Student: The target is a Roadblock/LC7 domain-containing protein from Halobacterium: MASAALNSNEVQAYVYDHAQDGFRGLAVYDGDDLNVRYTRTDIEADVRERLNSVHDCIQSARRAAEDSDGDCWNPLCAGRASIQLWDDAALMHLRPDQSPSVERGILVELDPRVAASCADFVSSVEEIVVDES

The starting minibinder is: SPDRFIREMEEFIEEYGNDEEKRERAEEAVREVRELMRELEEEGVSDEEFDRRMKRAADRMYNEFVRIFGRYNDEHFEVLNERWNRFQQ

Co-folded model of the target and the binder:
Amino acid sequence: MASAALNSNEVQAYVYDHAQDGFRGLAVYDGDDLNVRYTRTDIEADVRERLNSVHDCIQSARRAAEDSDGDCWNPLCAGRASIQLWDDAALMHLRPDQSPSVERGILVELDPRVAASCADFVSSVEEIVVDES
Amino acid sequence: SPDRFIREMEEFIEEYGNDEEKRERAEEAVREVRELMRELEEEGVSDEEFDRRMKRAADRMYNEFVRIFGRYNDEHFEVLNERWNRFQQ
Repeated sequence: MASAALNSNEVQAYVYDHAQDGFRGLAVYDGDDLNVRYTRTDIEADVRERLNSVHDCIQSARRAAEDSDGDCWNPLCAGRASIQLWDDAALMHLRPDQSPSVERGILVELDPRVAASCADFVSSVEEIVVDES
Repeated sequence: SPDRFIREMEEFIEEYGNDEEKRERAEEAVREVRELMRELEEEGVSDEEFDRRMKRAADRMYNEFVRIFGRYNDEHFEVLNERWNRFQQ
């Protein structure tokens, strides 16, 4: 298993380049440890609460998949990259690898109004997540 | 306080702004925030509007510094992040 460092600083800078004021927050997790690296100061409490809640859901889904047959296509824990849209937020979830054993990832909250430009953006961020040429 | 955070970012430039291009970009970001602060004070906006606008401006300045100095340098990023966390308290 090749465990590459997450390029969270580069992801943070790239997300800001793309989303500007629509960039609400970013957290990095390693198993049960969530490190909220950035929140927009005017909405800090709300963003921090949502990122923690999503992280809890991701960890619960991952444990459930490990306890069952392990071939679960759970969008919260199975893919390398995803974006989910709600009425008042967008959440991008990035993992360095889709391997079931990978416990690290990056959570990014965005203003939903940037969603229309997200497809190429998600692909670009995915390429940055892992520091390998 | 926005003024304290602005001064901390100016200090960051003095300590880490050795590259002329990066220094000029960072100084421009600081000037924009200080100009906004002056404009809001002259306009006489409410304390709530002042706080809201200055928090957003500080946020943009912080992200500019991360882009300029922190993208590829963990030491710079951690200094910036620590100052940002203090501002958000």

Where do they meet?

Tutor: The binder's third and fourth helices and their connecting loop cover the target's helix around Asn9 to Asp17, its strand around Arg37 and Tyr38, and nearby loops. All structures here are modelled, so every binding effect is a prediction, not a measurement.

Student: With the starting design as the reference, how would Glu64Asp/Arg71Tyr fare? The binder's Glu64 rests against the target's Tyr16, while Arg71 touches Glu10 and Ala13 and pairs with Asp17.

Tutor: Likely worse. The variant has no reliable placement, and this round cannot separate the two substitutions.

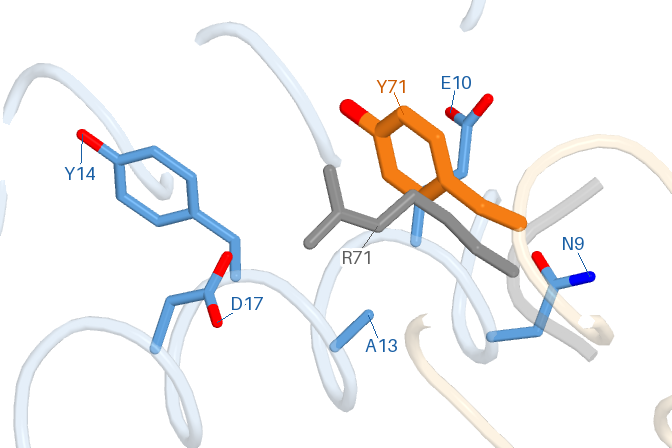
Arg71Tyr near Asn9, Glu10, Ala13 and Asp17, with the old side chain gray, the new one orange and target residues blue. These views use one predicted model apiece and draw its polar contacts as dashes; the text follows the consensus of the predictions, so the two can differ.

Student: Describe binding with Glu64Asp alone, shortening the side chain against the target's Tyr16.

Tutor: It is predicted to bind about as the reference does. Asp64 only grazes Tyr16, so that contact seems dispensable, casting suspicion on Tyr71 in the previous round. We keep the starting design.

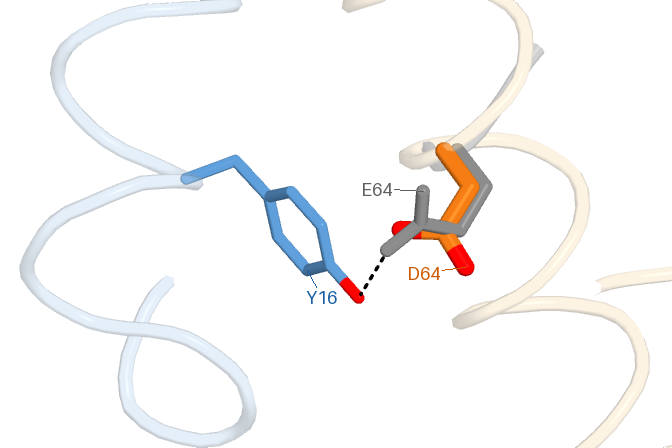
Glu64Asp beside the target's Tyr16.

Student: The binder's Asn63 lies against Tyr16 and hydrogen-bonds to Tyr38, while Asn73 brushes Asn9. Does binding rise after Asn63Thr/Asn73Gln?

Tutor: No, predicted binding falls sharply, with no dependable pose. Threonine's short, branched side chain may fit poorly between the target's tyrosines, though Gln73 could contribute.

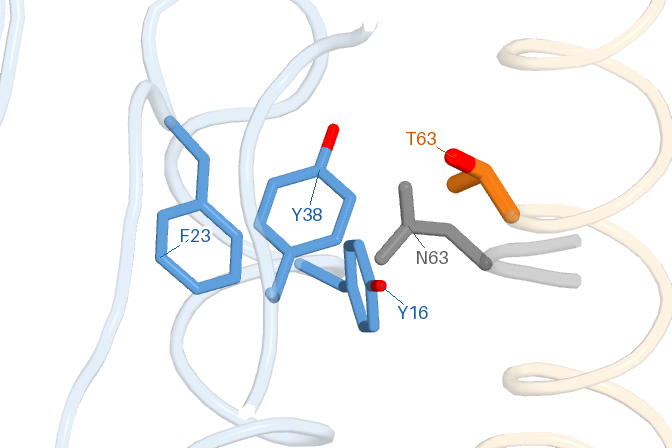
Asn63Thr among the target's Tyr16, Phe23 and Tyr38.

Student: What is expected of Arg71Ala, which removes the salt bridge to the target's Asp17?

Tutor: Probably unchanged binding, so the reference stays. Ala71 still touches Glu10. The bridge appears optional, suggesting that tyrosine's trouble was its bulky ring.

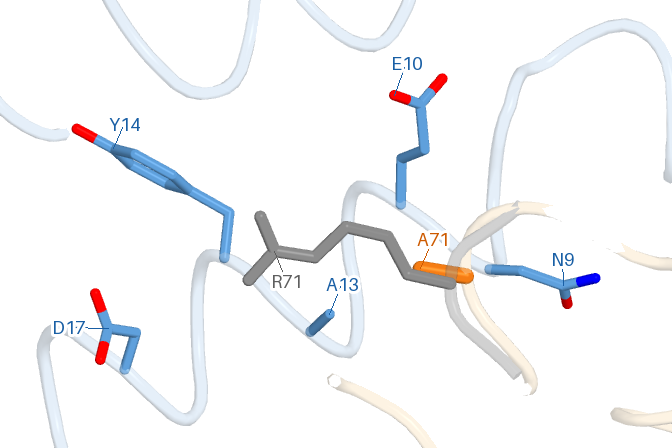
Arg71Ala near the target's Glu10, Ala13 and Asp17.

Student: Is Asn63Phe/Glu78Met an improvement? It replaces the hydrogen-bond partner of the target's Tyr38 and the salt-bridge partner of its Arg37.

Tutor: No, it's a large predicted step backward, without a trustworthy pose. A rigid ring might crowd the tyrosines, and methionine cannot balance Arg37's charge. Either could matter.

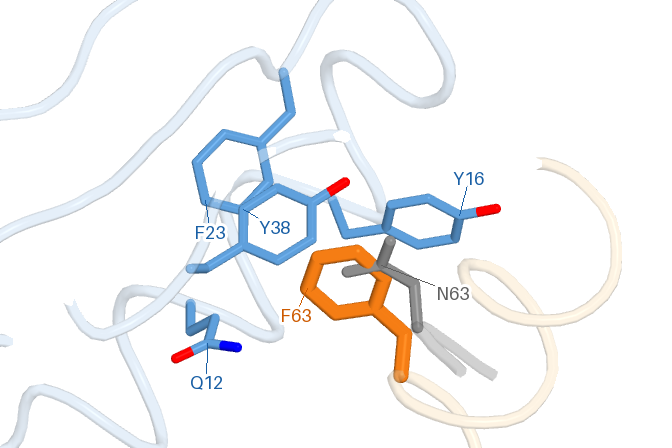
Asn63Phe among the target's Gln12, Tyr16, Phe23 and Tyr38.

Student: How would the binder fare with Asp59Phe/Gly70Asn/Arg71Trp? Asp59 touches Arg40 and hydrogen-bonds to Tyr38 and Thr41's backbone. Gly70 skims Asn9, and Arg71 pairs with Asp17.

Tutor: Likely far worse, and its position on the target is uncertain. Every substitution adds bulk, so crowding is plausible, but none can be singled out.

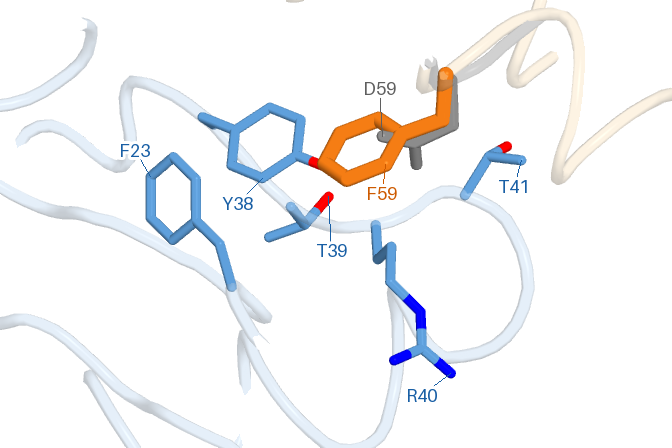
Asp59Phe near the target's Tyr38, Arg40 and Thr41, with the variant laid onto the earlier design's pose.

Student: Describe binding with Glu78Pro, at the residue paired with the target's Arg37.

Tutor: It is predicted to be weaker. Pro78 makes no lasting target contact, and the binder's Asp59 and Tyr72 loosen against Tyr38 and Glu10, respectively. Besides losing the salt bridge, proline may distort the fourth helix, since it cannot donate a backbone hydrogen bond.

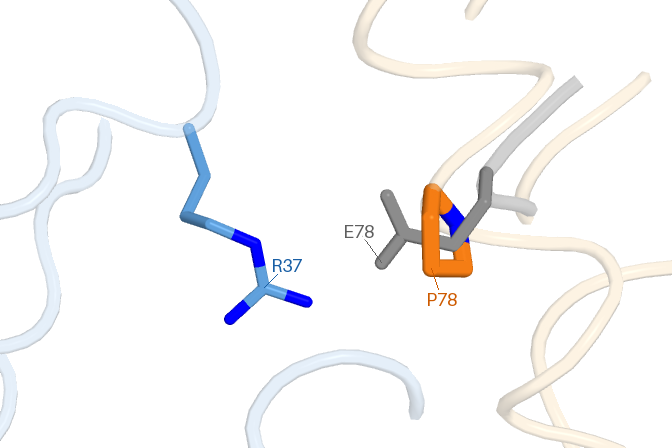
Glu78Pro beside the target's Arg37.

Student: Does binding rise after Asp59Arg/Arg60Asn/Glu78Leu? The old residues engage the target's Tyr38 to Thr41 stretch, Asp21 and Arg37, respectively.

Tutor: No, it is computed to fall steeply, with no convincing placement. The charge pairings with Asp21 and Arg37 become impossible, and Arg59 would bring positive charge near the target's Arg40. These costs may add up.

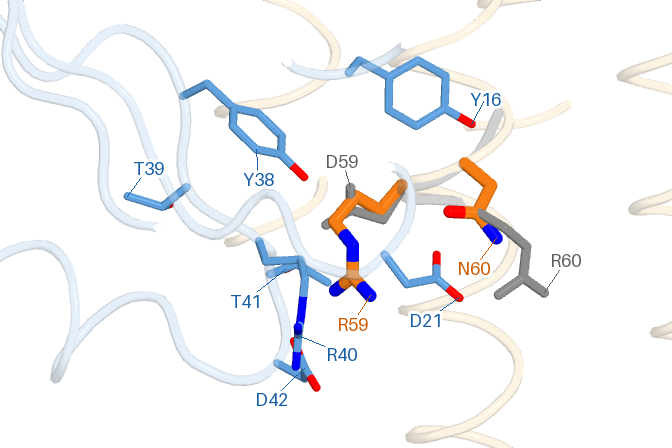
Asp59Arg/Arg60Asn near the target's Asp21, Tyr38 and Arg40, with the variant laid onto the earlier design's pose.

Student: What is the expected outcome of Asp59Gly/Asn63Leu? Both old residues hydrogen-bond to the target's Tyr38.

Tutor: Probably improved binding, and this becomes the reference. Gly59 has no persistent contact, but Leu63 nestles among Gln12, Tyr16, Phe23 and Tyr38. Burying a nonpolar side chain in this aromatic pocket plausibly outweighs the lost hydrogen bonds, although leucine's effect is not isolated.

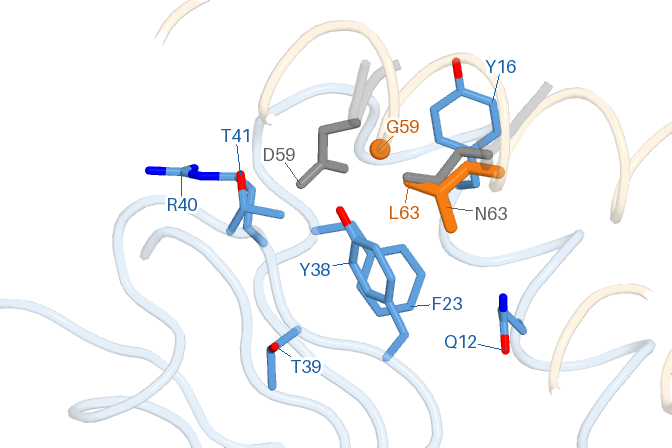
Asn63Leu/Asp59Gly near the target's Tyr16, Phe23, Tyr38 and Thr41.

Student: The binder's Arg60 forms a salt bridge with Asp21. Is Arg60Tyr an improvement?

Tutor: No, it's a predicted step backward. Tyr60 hydrogen-bonds to Asp21, but a neutral hydroxyl presumably cannot replace the attraction of opposite charges.

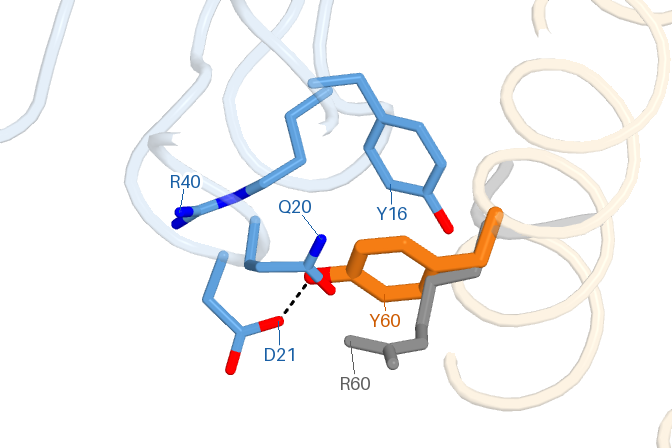
Arg60Tyr near the target's Asp21 and Arg40.

Student: How would Leu63Met fare, in the pocket lined by the target's Tyr16, Phe23 and Tyr38?

Tutor: Likely far worse. Met63 reaches the same residues, so the contacts alone don't explain it. Perhaps leucine's shape fits more snugly than a long, flexible chain.

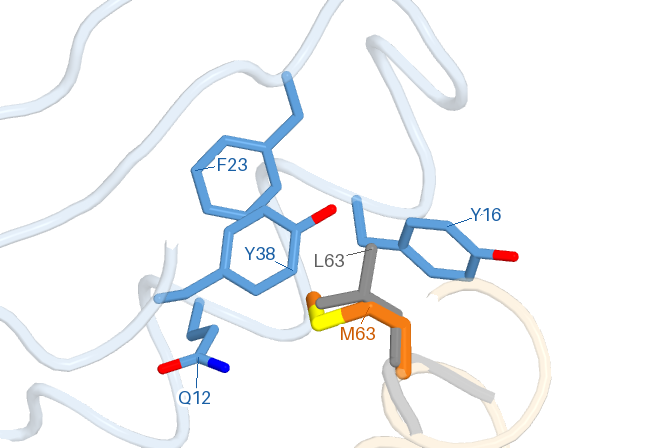
Leu63Met among the target's Gln12, Tyr16, Phe23 and Tyr38.

Student: The binder's Asp74 touches Ala4 and hydrogen-bonds to Asn9. Describe binding with Asp74Asn.

Tutor: It is modelled as weaker than the reference. Asn74 loses the hydrogen bond and only brushes Ala5, Leu6 and Asn9. With size nearly unchanged, the carboxylate's stronger ability to accept hydrogen bonds probably matters.

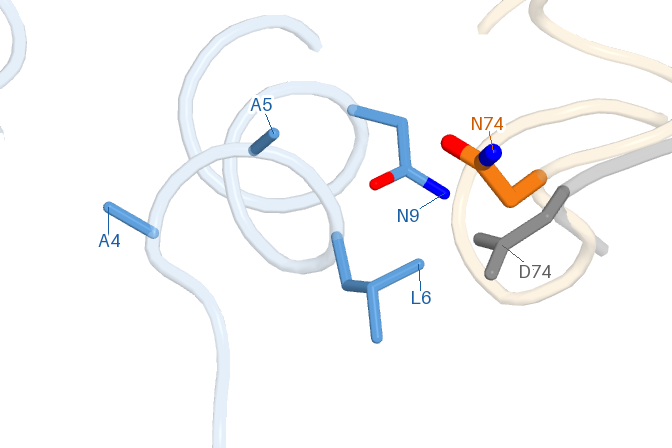
Asp74Asn near the target's Ala4, Ala5, Leu6 and Asn9.

Student: The binder's Phe77 leans against Asn9. Does binding rise after Phe77Tyr?

Tutor: Yes, it is predicted to rise, and Tyr77 joins the reference. It contacts Ser8, Asn9, Gln12 and Arg37, hydrogen-bonding to the last two. The added hydroxyl seems to suit these polar surroundings while the ring preserves packing.

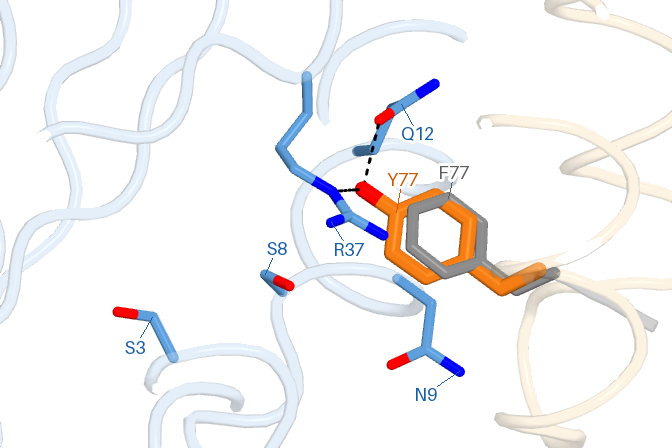
Phe77Tyr among the target's Ser8, Asn9, Gln12 and Arg37.

Student: What is expected of Gly59Asp/Glu64Asp/Asn81Phe? Gly59 lacks a stable contact, Glu64 now only grazes Tyr16, and Asn81 touches Arg37 and hydrogen-bonds to its backbone.

Tutor: Probably improved binding, and all three carry forward. The restored Asp59 contacts Tyr38 and Arg40 and hydrogen-bonds to Thr41's side chain and backbone. Asp64 hydrogen-bonds to Tyr16, and Phe81 lies against Arg37, where an aromatic face could suit the positive charge. Asp64 was neutral on its own earlier, but the credit here cannot be divided.

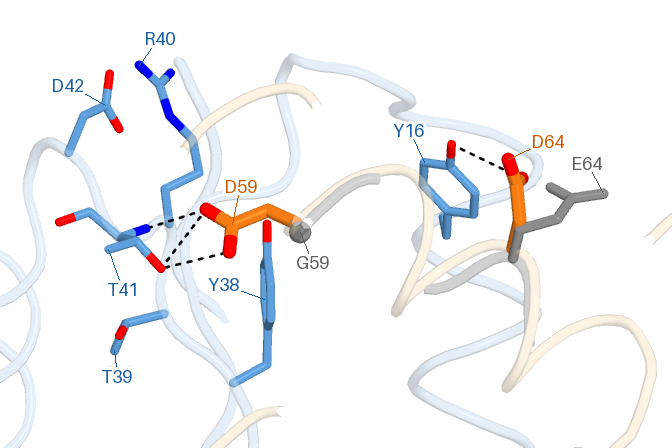
Gly59Asp/Glu64Asp near the target's Tyr16, Tyr38, Arg40 and Thr41.

Student: Is Asp59Ala/Asn85Leu an improvement? Asp59 hydrogen-bonds to the target's Thr41, while Asn85 just reaches its Arg48.

Tutor: No, it's a large predicted step backward. Ala59 retains only Tyr38, Leu85 finds no regular partner, and the binder's Gln88 loses hydrogen bonds to Thr41 and Thr39's backbone. Disrupting this network may be costly, but glycine at 59 was tolerated in an earlier design, and Leu85 may share the blame.

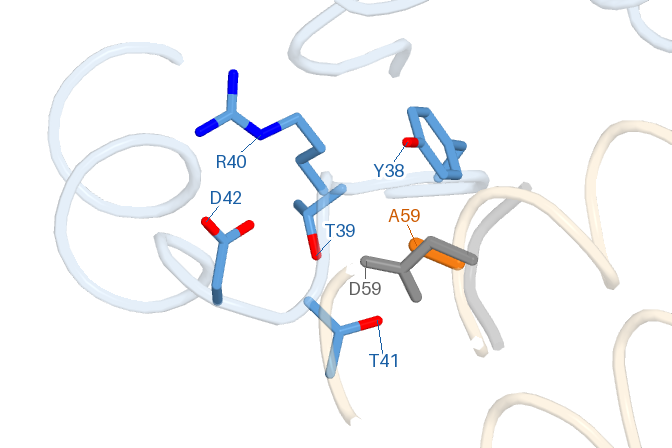
Asp59Ala near the target's Tyr38, Arg40 and Thr41.

Student: How would Tyr62Leu/Arg71Gln/Tyr77Glu fare? Tyr62 rests on the target's Tyr38, Arg71 contacts Asn9, Glu10, Ala13 and Asp17, and Tyr77 touches Asn9 and Arg37 and hydrogen-bonds to Gln12.

Tutor: Likely far worse, with no credible pose. Since position 71 tolerated alanine, the lost aromatic rings are likelier causes, though neither is tested alone.

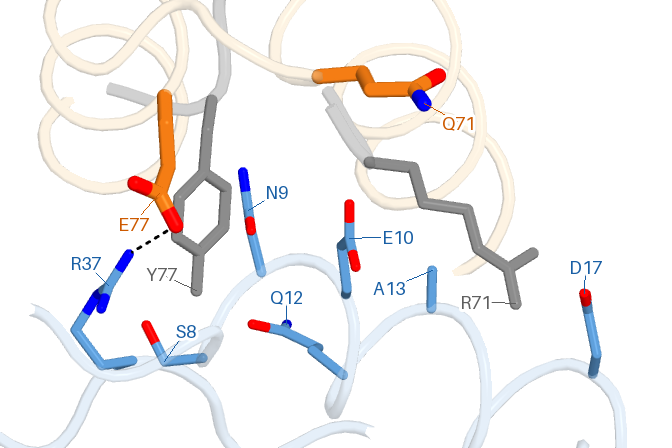
Tyr77Glu/Arg71Gln near the target's Asn9, Gln12, Asp17 and Arg37.

Student: Which design is best overall?

Tutor: The one carrying Asn63Leu/Glu64Asp/Phe77Tyr/Asn81Phe, with Asp59 restored. It has a confidently modelled interface and is predicted to bind far better than the start: SPDRFIREMEEFIEEYGNDEEKRERAEEAVREVRELMRELEEEGVSDEEFDRRMKRAADRMYLDFVRIFGRYNDEHYEVLFERWNRFQQ

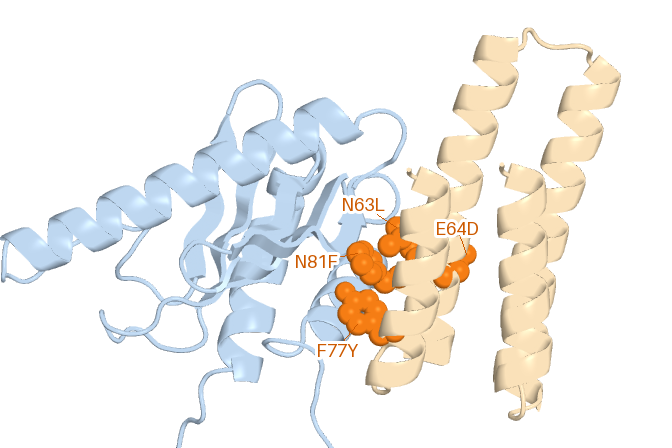
The whole final complex, with the target pale blue, the binder pale orange and side chains that differ from the start as orange spheres.

Student: What does this target want from a binder?

Tutor: The predictions favor leucine at binder position 63, in the target's pocket of Tyr16, Phe23 and Tyr38, and tyrosine at 77, reaching Gln12 and Arg37. Around these, they favor Arg60 facing Asp21, Asp74 facing Asn9 and, less certainly, Glu78 facing Arg37. Asp59 by Thr41, Asp64 by Tyr16 and Phe81 against Arg37 are supported only as a group.

They disfavor methionine at 63, proline at 78 and the neutral replacements tried at 60 and 74. Combined substitutions also caution against threonine or phenylalanine at 63, bulk at 59, aromatic rings at 71, and losing the rings at 62 and 77.